Q: The target is a peptidase from Pseudomonas.

Target sequence: MALHIKRQALEQVLAHARRDHPIETCGIVASSLAGQVATRVVPMRNQAASTTFFQFDSREQLQVFRSLEERNEFHQAIYHSHTASEAYPSQDDVEYAGYPEAHHLIVSTWERTKEPVRSFRVLHGKVIEESISILE

Starting binder sequence: MKKISKEQLKEFKELAKEFKKWLKDNKDASKEEIEKAVDDFLEQLLEILDKYGIQFDIFIPFVRKIMRVVRKR

Predicted complex (target, then binder):
Amino acid sequence: MALHIKRQALEQVLAHARRDHPIETCGIVASSLAGQVATRVVPMRNQAASTTFFQFDSREQLQVFRSLEERNEFHQAIYHSHTASEAYPSQDDVEYAGYPEAHHLIVSTWERTKEPVRSFRVLHGKVIEESISILE
Amino acid sequence: MKKISKEQLKEFKELAKEFKKWLKDNKDASKEEIEKAVDDFLEQLLEILDKYGIQFDIFIPFVRKIMRVVRKR
Repeated sequence: MALHIKRQALEQVLAHARRDHPIETCGIVASSLAGQVATRVVPMRNQAASTTFFQFDSREQLQVFRSLEERNEFHQAIYHSHTASEAYPSQDDVEYAGYPEAHHLIVSTWERTKEPVRSFRVLHGKVIEESISILE
Repeated sequence: MKKISKEQLKEFKELAKEFKKWLKDNKDASKEEIEKAVDDFLEQLLEILDKYGIQFDIFIPFVRKIMRVVRKR
């Protein structure tokens, strides 16, 4: 099923990734429970502070998910950036993927990228690419 | 690693049981008192996760359930 995402949210994700290049960025894009459209970007700290890997901080994850519950929101997409490769999940991305219910949105800030924005589901070690439907 | 040993699971179950008992014993608690009890519980959960190197994401459904119970009070 396609990832439905507001254009403004996607632009915020891209701006985050571009600003922090060459450190990998990460976060979530929340939806309302009723709409299931990724609308609200929640940038999160890459605790790894790495050009090739990302990791959420457990305390920040807790704070974010408490906020989602208070807002009646869902973690519709988990996003991170690649700074020197295409927007495709690495072996580590697949191995350490959490959040099976979320879309995995990957954006590439690599200057040579041919497809800078792609969306996947990662289920039982399998990568399934899904289209992105951008809503105004 | 995502695998939780029986001993690790027991520690989480004991923590959850203590929190459930607190809620039952403190039905008249103020919203502020309940929020503090939730914060203390979740801090203890985070300490256990750090101790065993367990990723937080496996507890997201449980945390969301707790938050819903708290909001109903």

Every structure and every effect on binding discussed here is a computed prediction, not a measurement.

The first trial makes the replacement L46K in the binder's second helix, where the leucine rests against the target's S58, R59 and L62. What happens?

A: It is a predicted loss, and the binder can no longer be placed reliably on the target. Lysine probably suits the spot poorly because it brings a positive charge beside the target's R59 and removes a greasy partner for L62. The starting design remains the template.

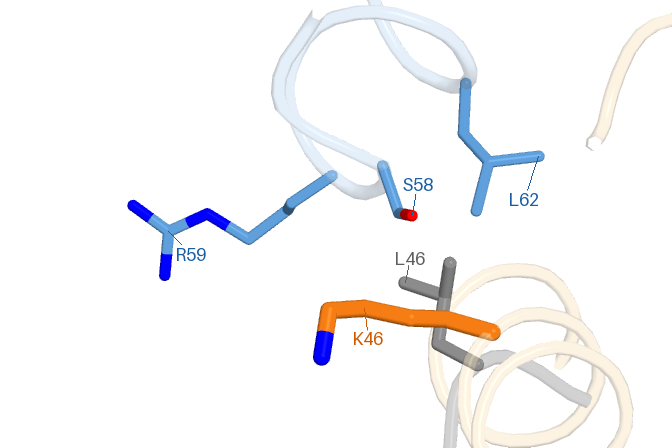
L46K is shown with the old side chain in gray, the new one in orange and the target's S58, R59 and L62 in blue. Throughout, dashed lines are the polar contacts of just the one model drawn; only those that persist from model to model count as bonds in the text.

Q: The next trial combines K2R, D39N, L42I and I60M. Near the binder's N-terminus, K2 grazes the target's A97 and G98. In the second helix, D39 forms a salt bridge with target R66, and L42 lies against L62 and R66. In the third, I60 meets target F65 and Y99.

A: The combination comes out behind in the prediction, with no dependable binding arrangement. Asparagine lacks the charge for the salt bridge, which may matter, but any of these replacements could be responsible.

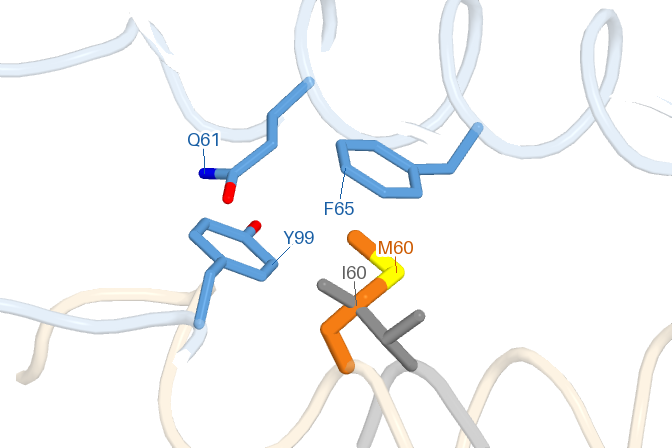
I60M is shown with the target's Q61, F65 and Y99.

Q: What about R68K, in the third helix? The arginine makes a salt bridge with the target's E69.

A: It is predicted to be tolerated, and the template stays. The shorter lysine only brushes E69, which suggests that this salt bridge contributes little.

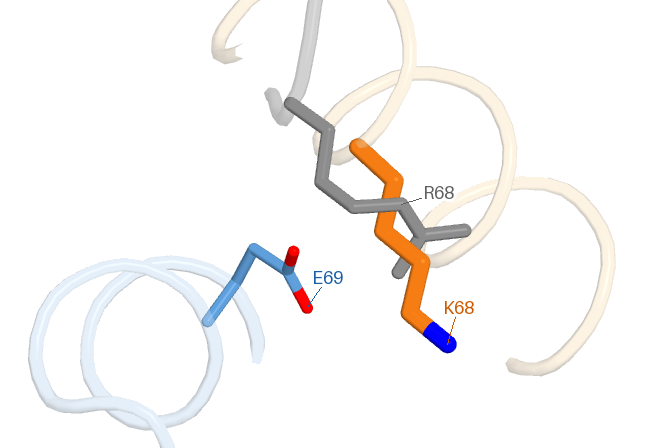
R68K is shown with the target's E69.

Q: Now take D39A, L42M, F56Y and R64E. Binder D39 and L42 both contact target R66, and L42 also meets L62. In the third helix, F56 sits against target S58, Q61 and L62, while R64 pairs with E69 and hydrogen-bonds to the backbone of E73.

A: These are predicted to be damaging, leaving the binder's position uncertain. Alanine cannot form a salt bridge, glutamate could repel the target's E69, and tyrosine adds a hydroxyl to a largely nonpolar contact. Their effects cannot be separated.

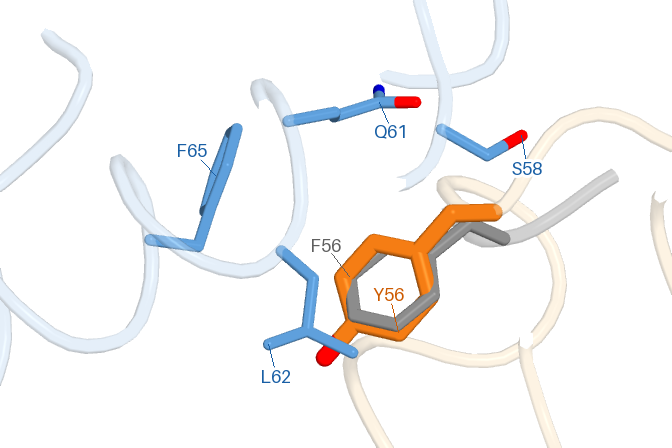
F56Y is shown with the target's S58, Q61, L62 and F65.

Q: How do L42E and E43D fare? The leucine lies along the target's L62 and R66, and the glutamate forms a salt bridge with its R59.

A: The prediction is essentially unchanged, so neither is adopted. Binder E42 keeps the leucine's contacts and adds a salt bridge to R66, while D43 still reaches R59. Acids seem compatible with these target arginines, though the extra pairing brings no evident benefit.

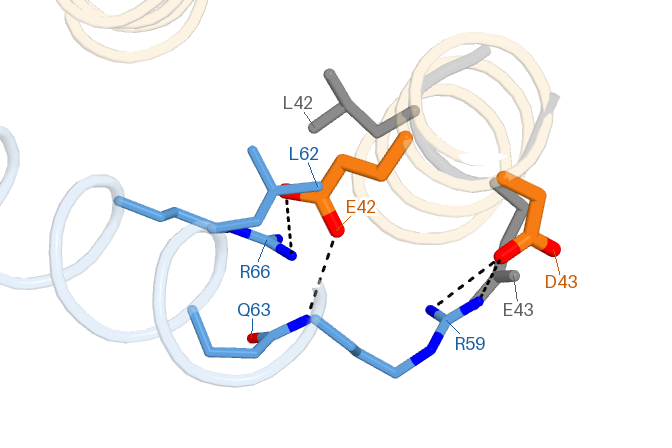
L42E and E43D are shown with the target's R59, L62, Q63 and R66.

Q: Consider F56L, I60E, R68D and R71Y, all in the third helix. Binder F56 touches target S58, Q61 and L62, and I60 touches F65 and Y99. R68 pairs with target E69, and R71 hydrogen-bonds to that residue's backbone.

A: The result is a predicted loss, with no trustworthy model of the complex. Putting a charge against the target's aromatic rings is a plausible cause, as is placing aspartate near E69, but neither is tested alone.

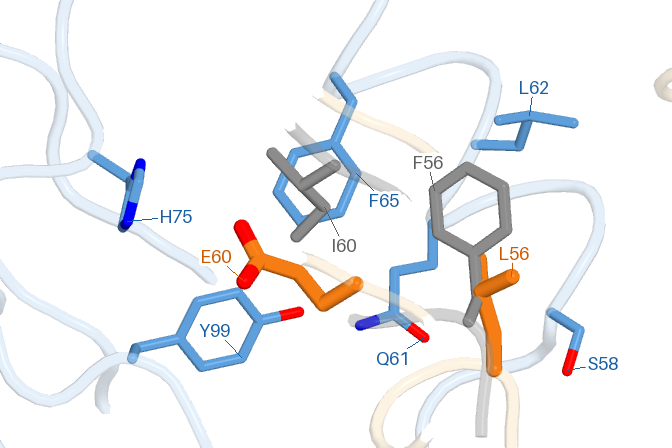
F56L and I60E are shown with the target's S58, Q61, L62, F65, H75 and Y99.

Q: And D39Y with V63T? The aspartate pairs with the target's R66, and the valine, in the third helix, just reaches its L62.

A: This pair falls behind in the prediction, and where the binder sits becomes unclear. Tyrosine gives up the negative charge, while threonine makes a nonpolar position polar and might unsettle the binder's own packing. Either could explain it.

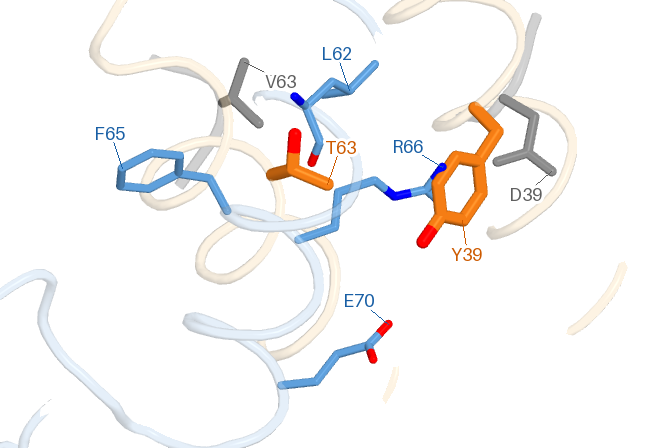
D39Y and V63T are shown on the earlier design's pose, with the target's L62, F65, R66 and E70.

Q: Next come L46I and R68S. The leucine contacts target S58, R59 and L62, and the arginine pairs with E69.

A: They are predicted to be tolerated, without displacing the template. Binder I46 keeps the same partners, while S68 hardly reaches E69. Binder R64 and M67 now meet target F65, and the Q55 residues of the two chains touch, but binder L42 leaves R66 and binder R71 loses its hydrogen bond. A similarly sized hydrophobe appears sufficient at 46, and the salt bridge from 68 again looks dispensable.

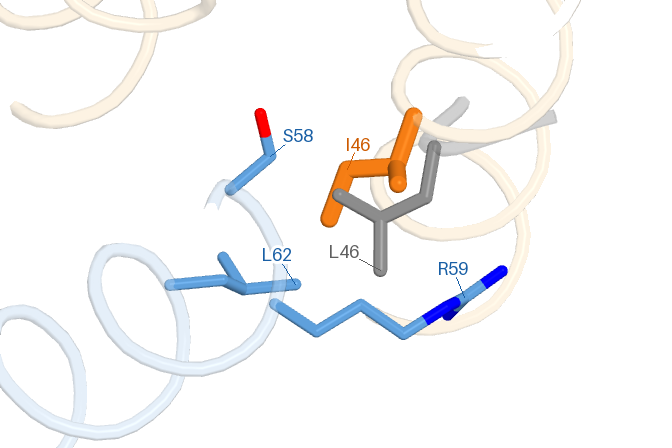
L46I is shown with the target's S58, R59 and L62.

Q: What does R71K do? This binder arginine, near the end of the third helix, hydrogen-bonds to the backbone of target E69.

A: It makes no real predicted difference and is not kept. Lysine preserves that bond and adds one to target N72, so either basic side chain seems able to serve here.

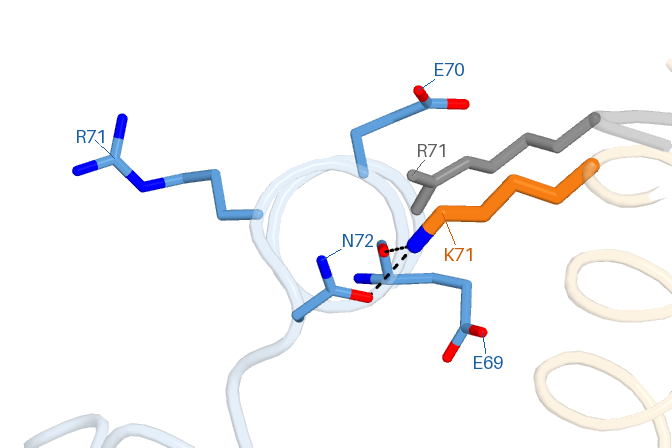
R71K is shown with the target's E69, E70, R71 and N72.

Q: Another trial pairs L46F with R68L. Again, L46 rests on target S58, R59 and L62, and R68 pairs with E69.

A: The pair is predicted to be damaging, and no reliable docking emerges. Since lysine and serine are accepted at 68, suspicion falls on a ring too bulky for position 46, although leucine at 68 is not cleared.

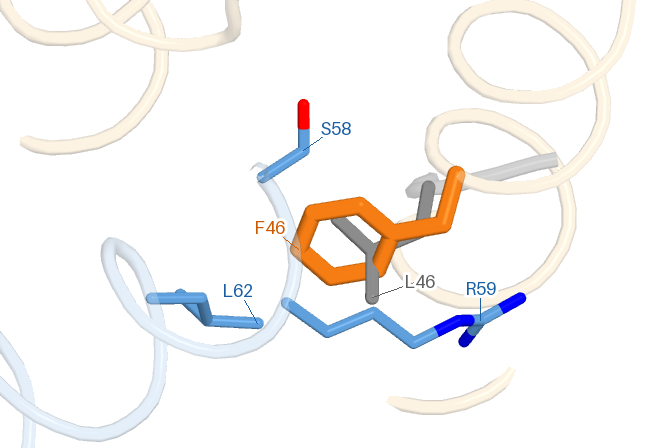
L46F is shown with the target's S58, R59 and L62.

Q: What if M67F accompanies R71K? The methionine, in the third helix, leans on target E69, whose backbone accepts the arginine's hydrogen bond.

A: That gives a predicted gain, and both enter the template. Binder F67 spreads across target L62, F65, R66 and E69. K71 keeps the backbone bond, forms a salt bridge with E69 and bonds to N72, while binder L42 loses touch with R66. Because R71K alone is neutral, phenylalanine probably drives the gain by covering more nonpolar surface on the target's helix.

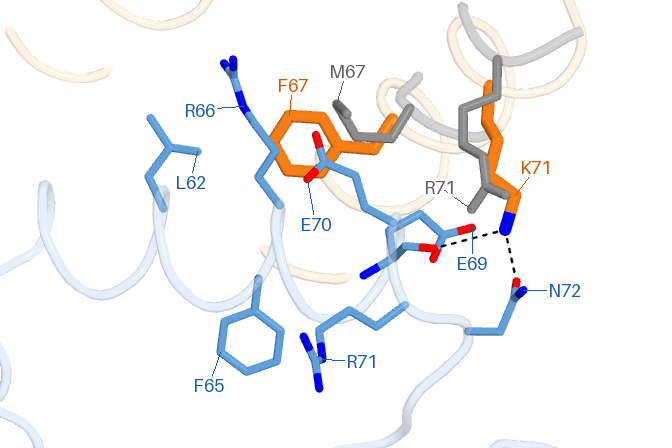
M67F and R71K are shown with the target's L62, F65, R66, E69, E70, R71 and N72.

Q: Then I60L, on its own. The isoleucine sits against the target's F65 and Y99.

A: It comes out far ahead in the prediction and joins the template. Leucine touches the same rings, but binder Q55 and D57 now hydrogen-bond to the backbone of target Y96 and Y99, respectively, while binder F56 leaves S58. Leucine branches farther from the backbone and favors helices more than isoleucine, so it may seat this end of the helix better.

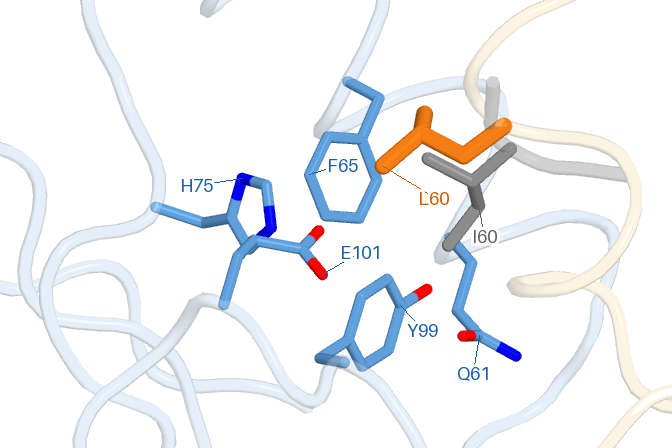
I60L is shown with the target's Q61, F65, H75, Y99 and E101.

Q: How does F67N compare? The phenylalanine covers target L62, F65, R66 and E69.

A: It comes out behind in the prediction. Asparagine hydrogen-bonds to target R66, and binder L42 regains contact with that residue, but the broad packing disappears. A small polar group apparently cannot make up for the ring.

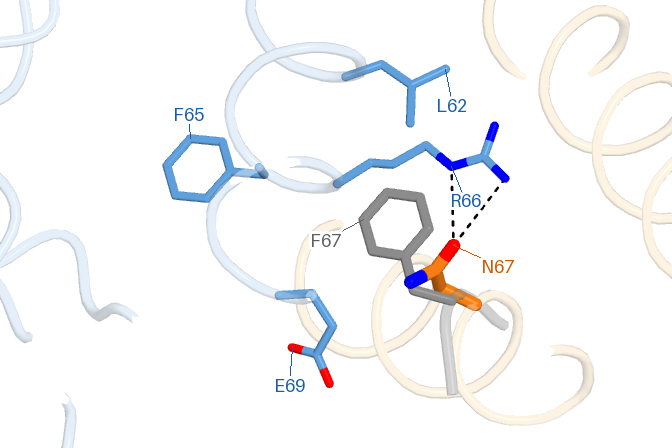
F67N is shown with the target's L62, F65, R66 and E69.

Q: Take F56I, D57F, F67W and R68A together. Binder F56 touches target Q61 and L62. D57, also in the third helix, lies against G98 and Y99 and bonds to the latter's backbone. F67 spans target L62, F65, R66 and E69, and R68 pairs with E69.

A: The predicted loss is large. I56, F57 and W67 keep their predecessors' neighbors, with I56 adding target S58. A68 loses E69, which binder R64 pairs with instead. The hydrogen bonds from binder positions 55 and 57 to the target's backbone both vanish, which may be the cost, though no single replacement can be blamed.

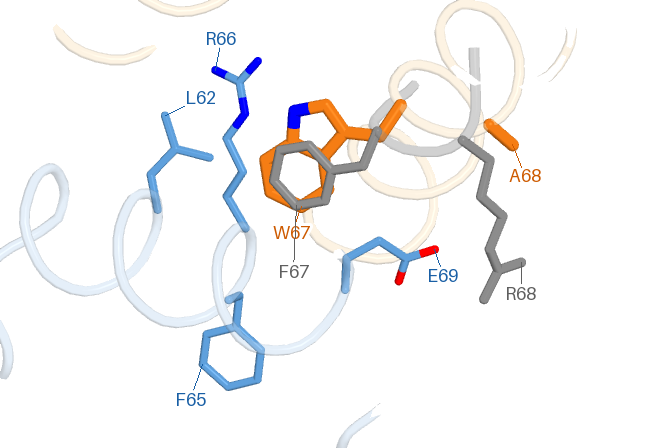
F67W and R68A are shown with the target's L62, F65, R66 and E69.

Q: What about R64E with R68Y? In this template, R64 hydrogen-bonds to target H75, and R68 lies against E69 in a salt bridge.

A: They land far behind in the prediction. E64 only skims target F65 and H75, and Y68 makes no lasting contact. Binder F56 regains S58, but F67 leaves F65, and Q55 and D57 lose their bonds to the target's backbone. Reversing the charge at 64, near the acidic E69, may shift the helix, though tyrosine could contribute.

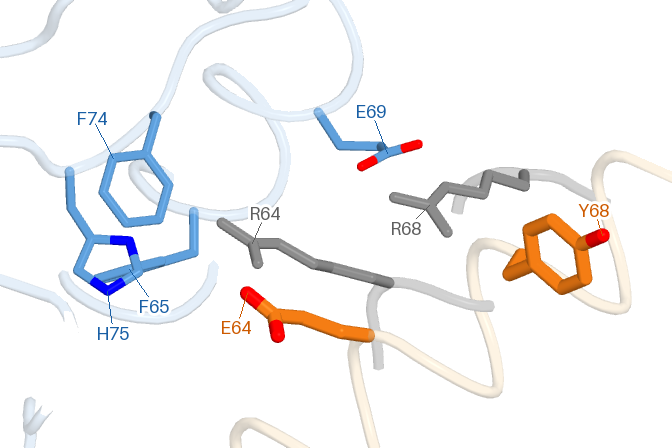
R64E and R68Y are shown with the target's F65, E69, F74 and H75.

Q: And I54Q? This isoleucine, in the loop before the third helix, has no consistent contact with the target.

A: It is predicted to be damaging. Glutamine makes glancing contact with target S58, while binder Q55 and D57 lose their hydrogen bonds to the backbone of Y96 and Y99. The isoleucine may brace the binder's loop so that its neighbors can make those bonds.

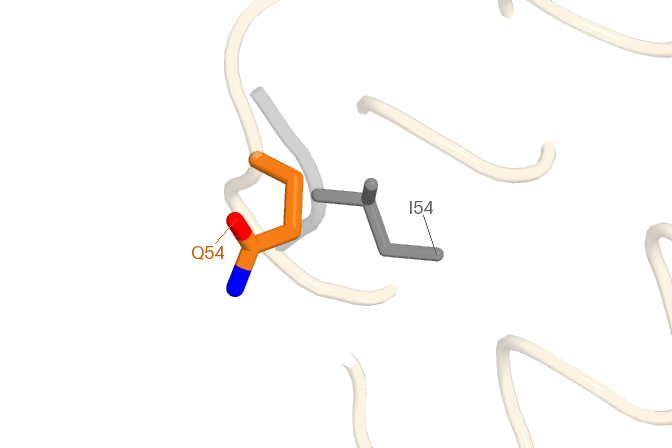
I54Q is shown, with no target residue near enough to be drawn.

Q: Now M1R, V38L, L42G and V63I. The N-terminal M1 and the second helix's V38 make no regular contact with the target. L42 rests on target L62, which V63 touches lightly.

A: The set is predicted to be advantageous and becomes the template. Binder R1 hydrogen-bonds to the backbone of target A97, and the longer L38 reaches R66. G42 and I63 only graze L62. The new contacts may outweigh the loss of leucine at 42, but the credit belongs to the group.

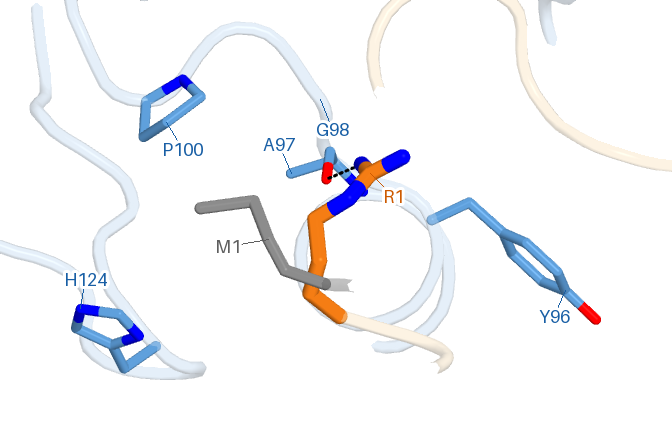
M1R is shown with the target's Y96, A97, G98, P100 and H124.

Q: What follows from R1V, Q55F, F56T and R64L? Binder R1 and the loop residue Q55 bond to the backbone of target A97 and Y96, respectively. Binder F56 contacts target Q61, L62 and F65, and R64 lies against F74 and bonds to H75.

A: A large predicted loss follows, so the template stays. V1 makes a backbone-to-backbone bond with target E95, F55 touches target Q55, and L64 meets F65. T56 hydrogen-bonds to S58 and contacts Q61 and L62, but not F65. Binder I63 and K71 settle against L62 and E69, while F67 leaves L62 and D57 loses G98 and its bond to Y99. The new contacts apparently cannot offset the lost aromatic packing and hydrogen bonds, though the causes are entangled.

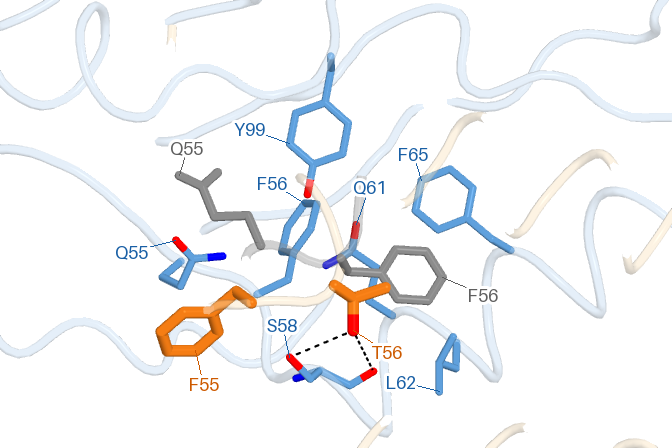
F56T and Q55F are shown with the target's Q55, F56, S58, Q61, L62, F65 and Y99.

Q: Which design is best overall?

A: The one carrying M1R, V38L, L42G, I60L, V63I, M67F and R71K. It comes out far ahead of the start in the prediction, with a confidently modelled interface.

Its sequence is: RKKISKEQLKEFKELAKEFKKWLKDNKDASKEEIEKALDDFGEQLLEILDKYGIQFDIFLPFIRKIFRVVKKR

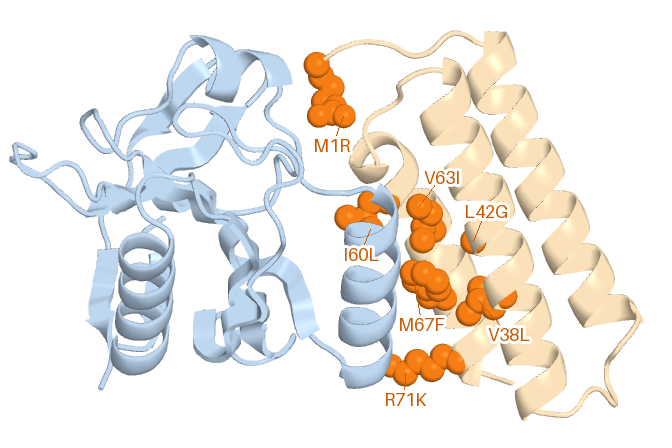
The final complex is shown with the target in pale blue, the binder in pale orange and the side chains that differ from the start as orange spheres.

Q: What does this target want from a binder?

A: The predictions favor well-fitted nonpolar side chains around the target's L62, F65 and Y99. The strongest evidence is for leucine at binder position 60 and phenylalanine at 67. Position 46 suits leucine or isoleucine, and F56 is worth keeping, although it is only ever replaced in combination.

Around that core, they favor acids at binder 39 and 43 facing target R66 and R59, arginine at 64 beside F74 and H75, and lysine or arginine at 71 near E69. The evidence for D39 and R64 also comes from combined replacements. Hydrogen bonds from binder Q55 and D57 to the backbone of target Y96 and Y99 accompany the best designs and seem to depend on I54. Binder positions 42 and 68 are more forgiving.

The predictions argue against lysine at 46, asparagine at 67 and glutamine at 54 and, less directly, against a bulky ring at 46 or an acid at 60 or 64.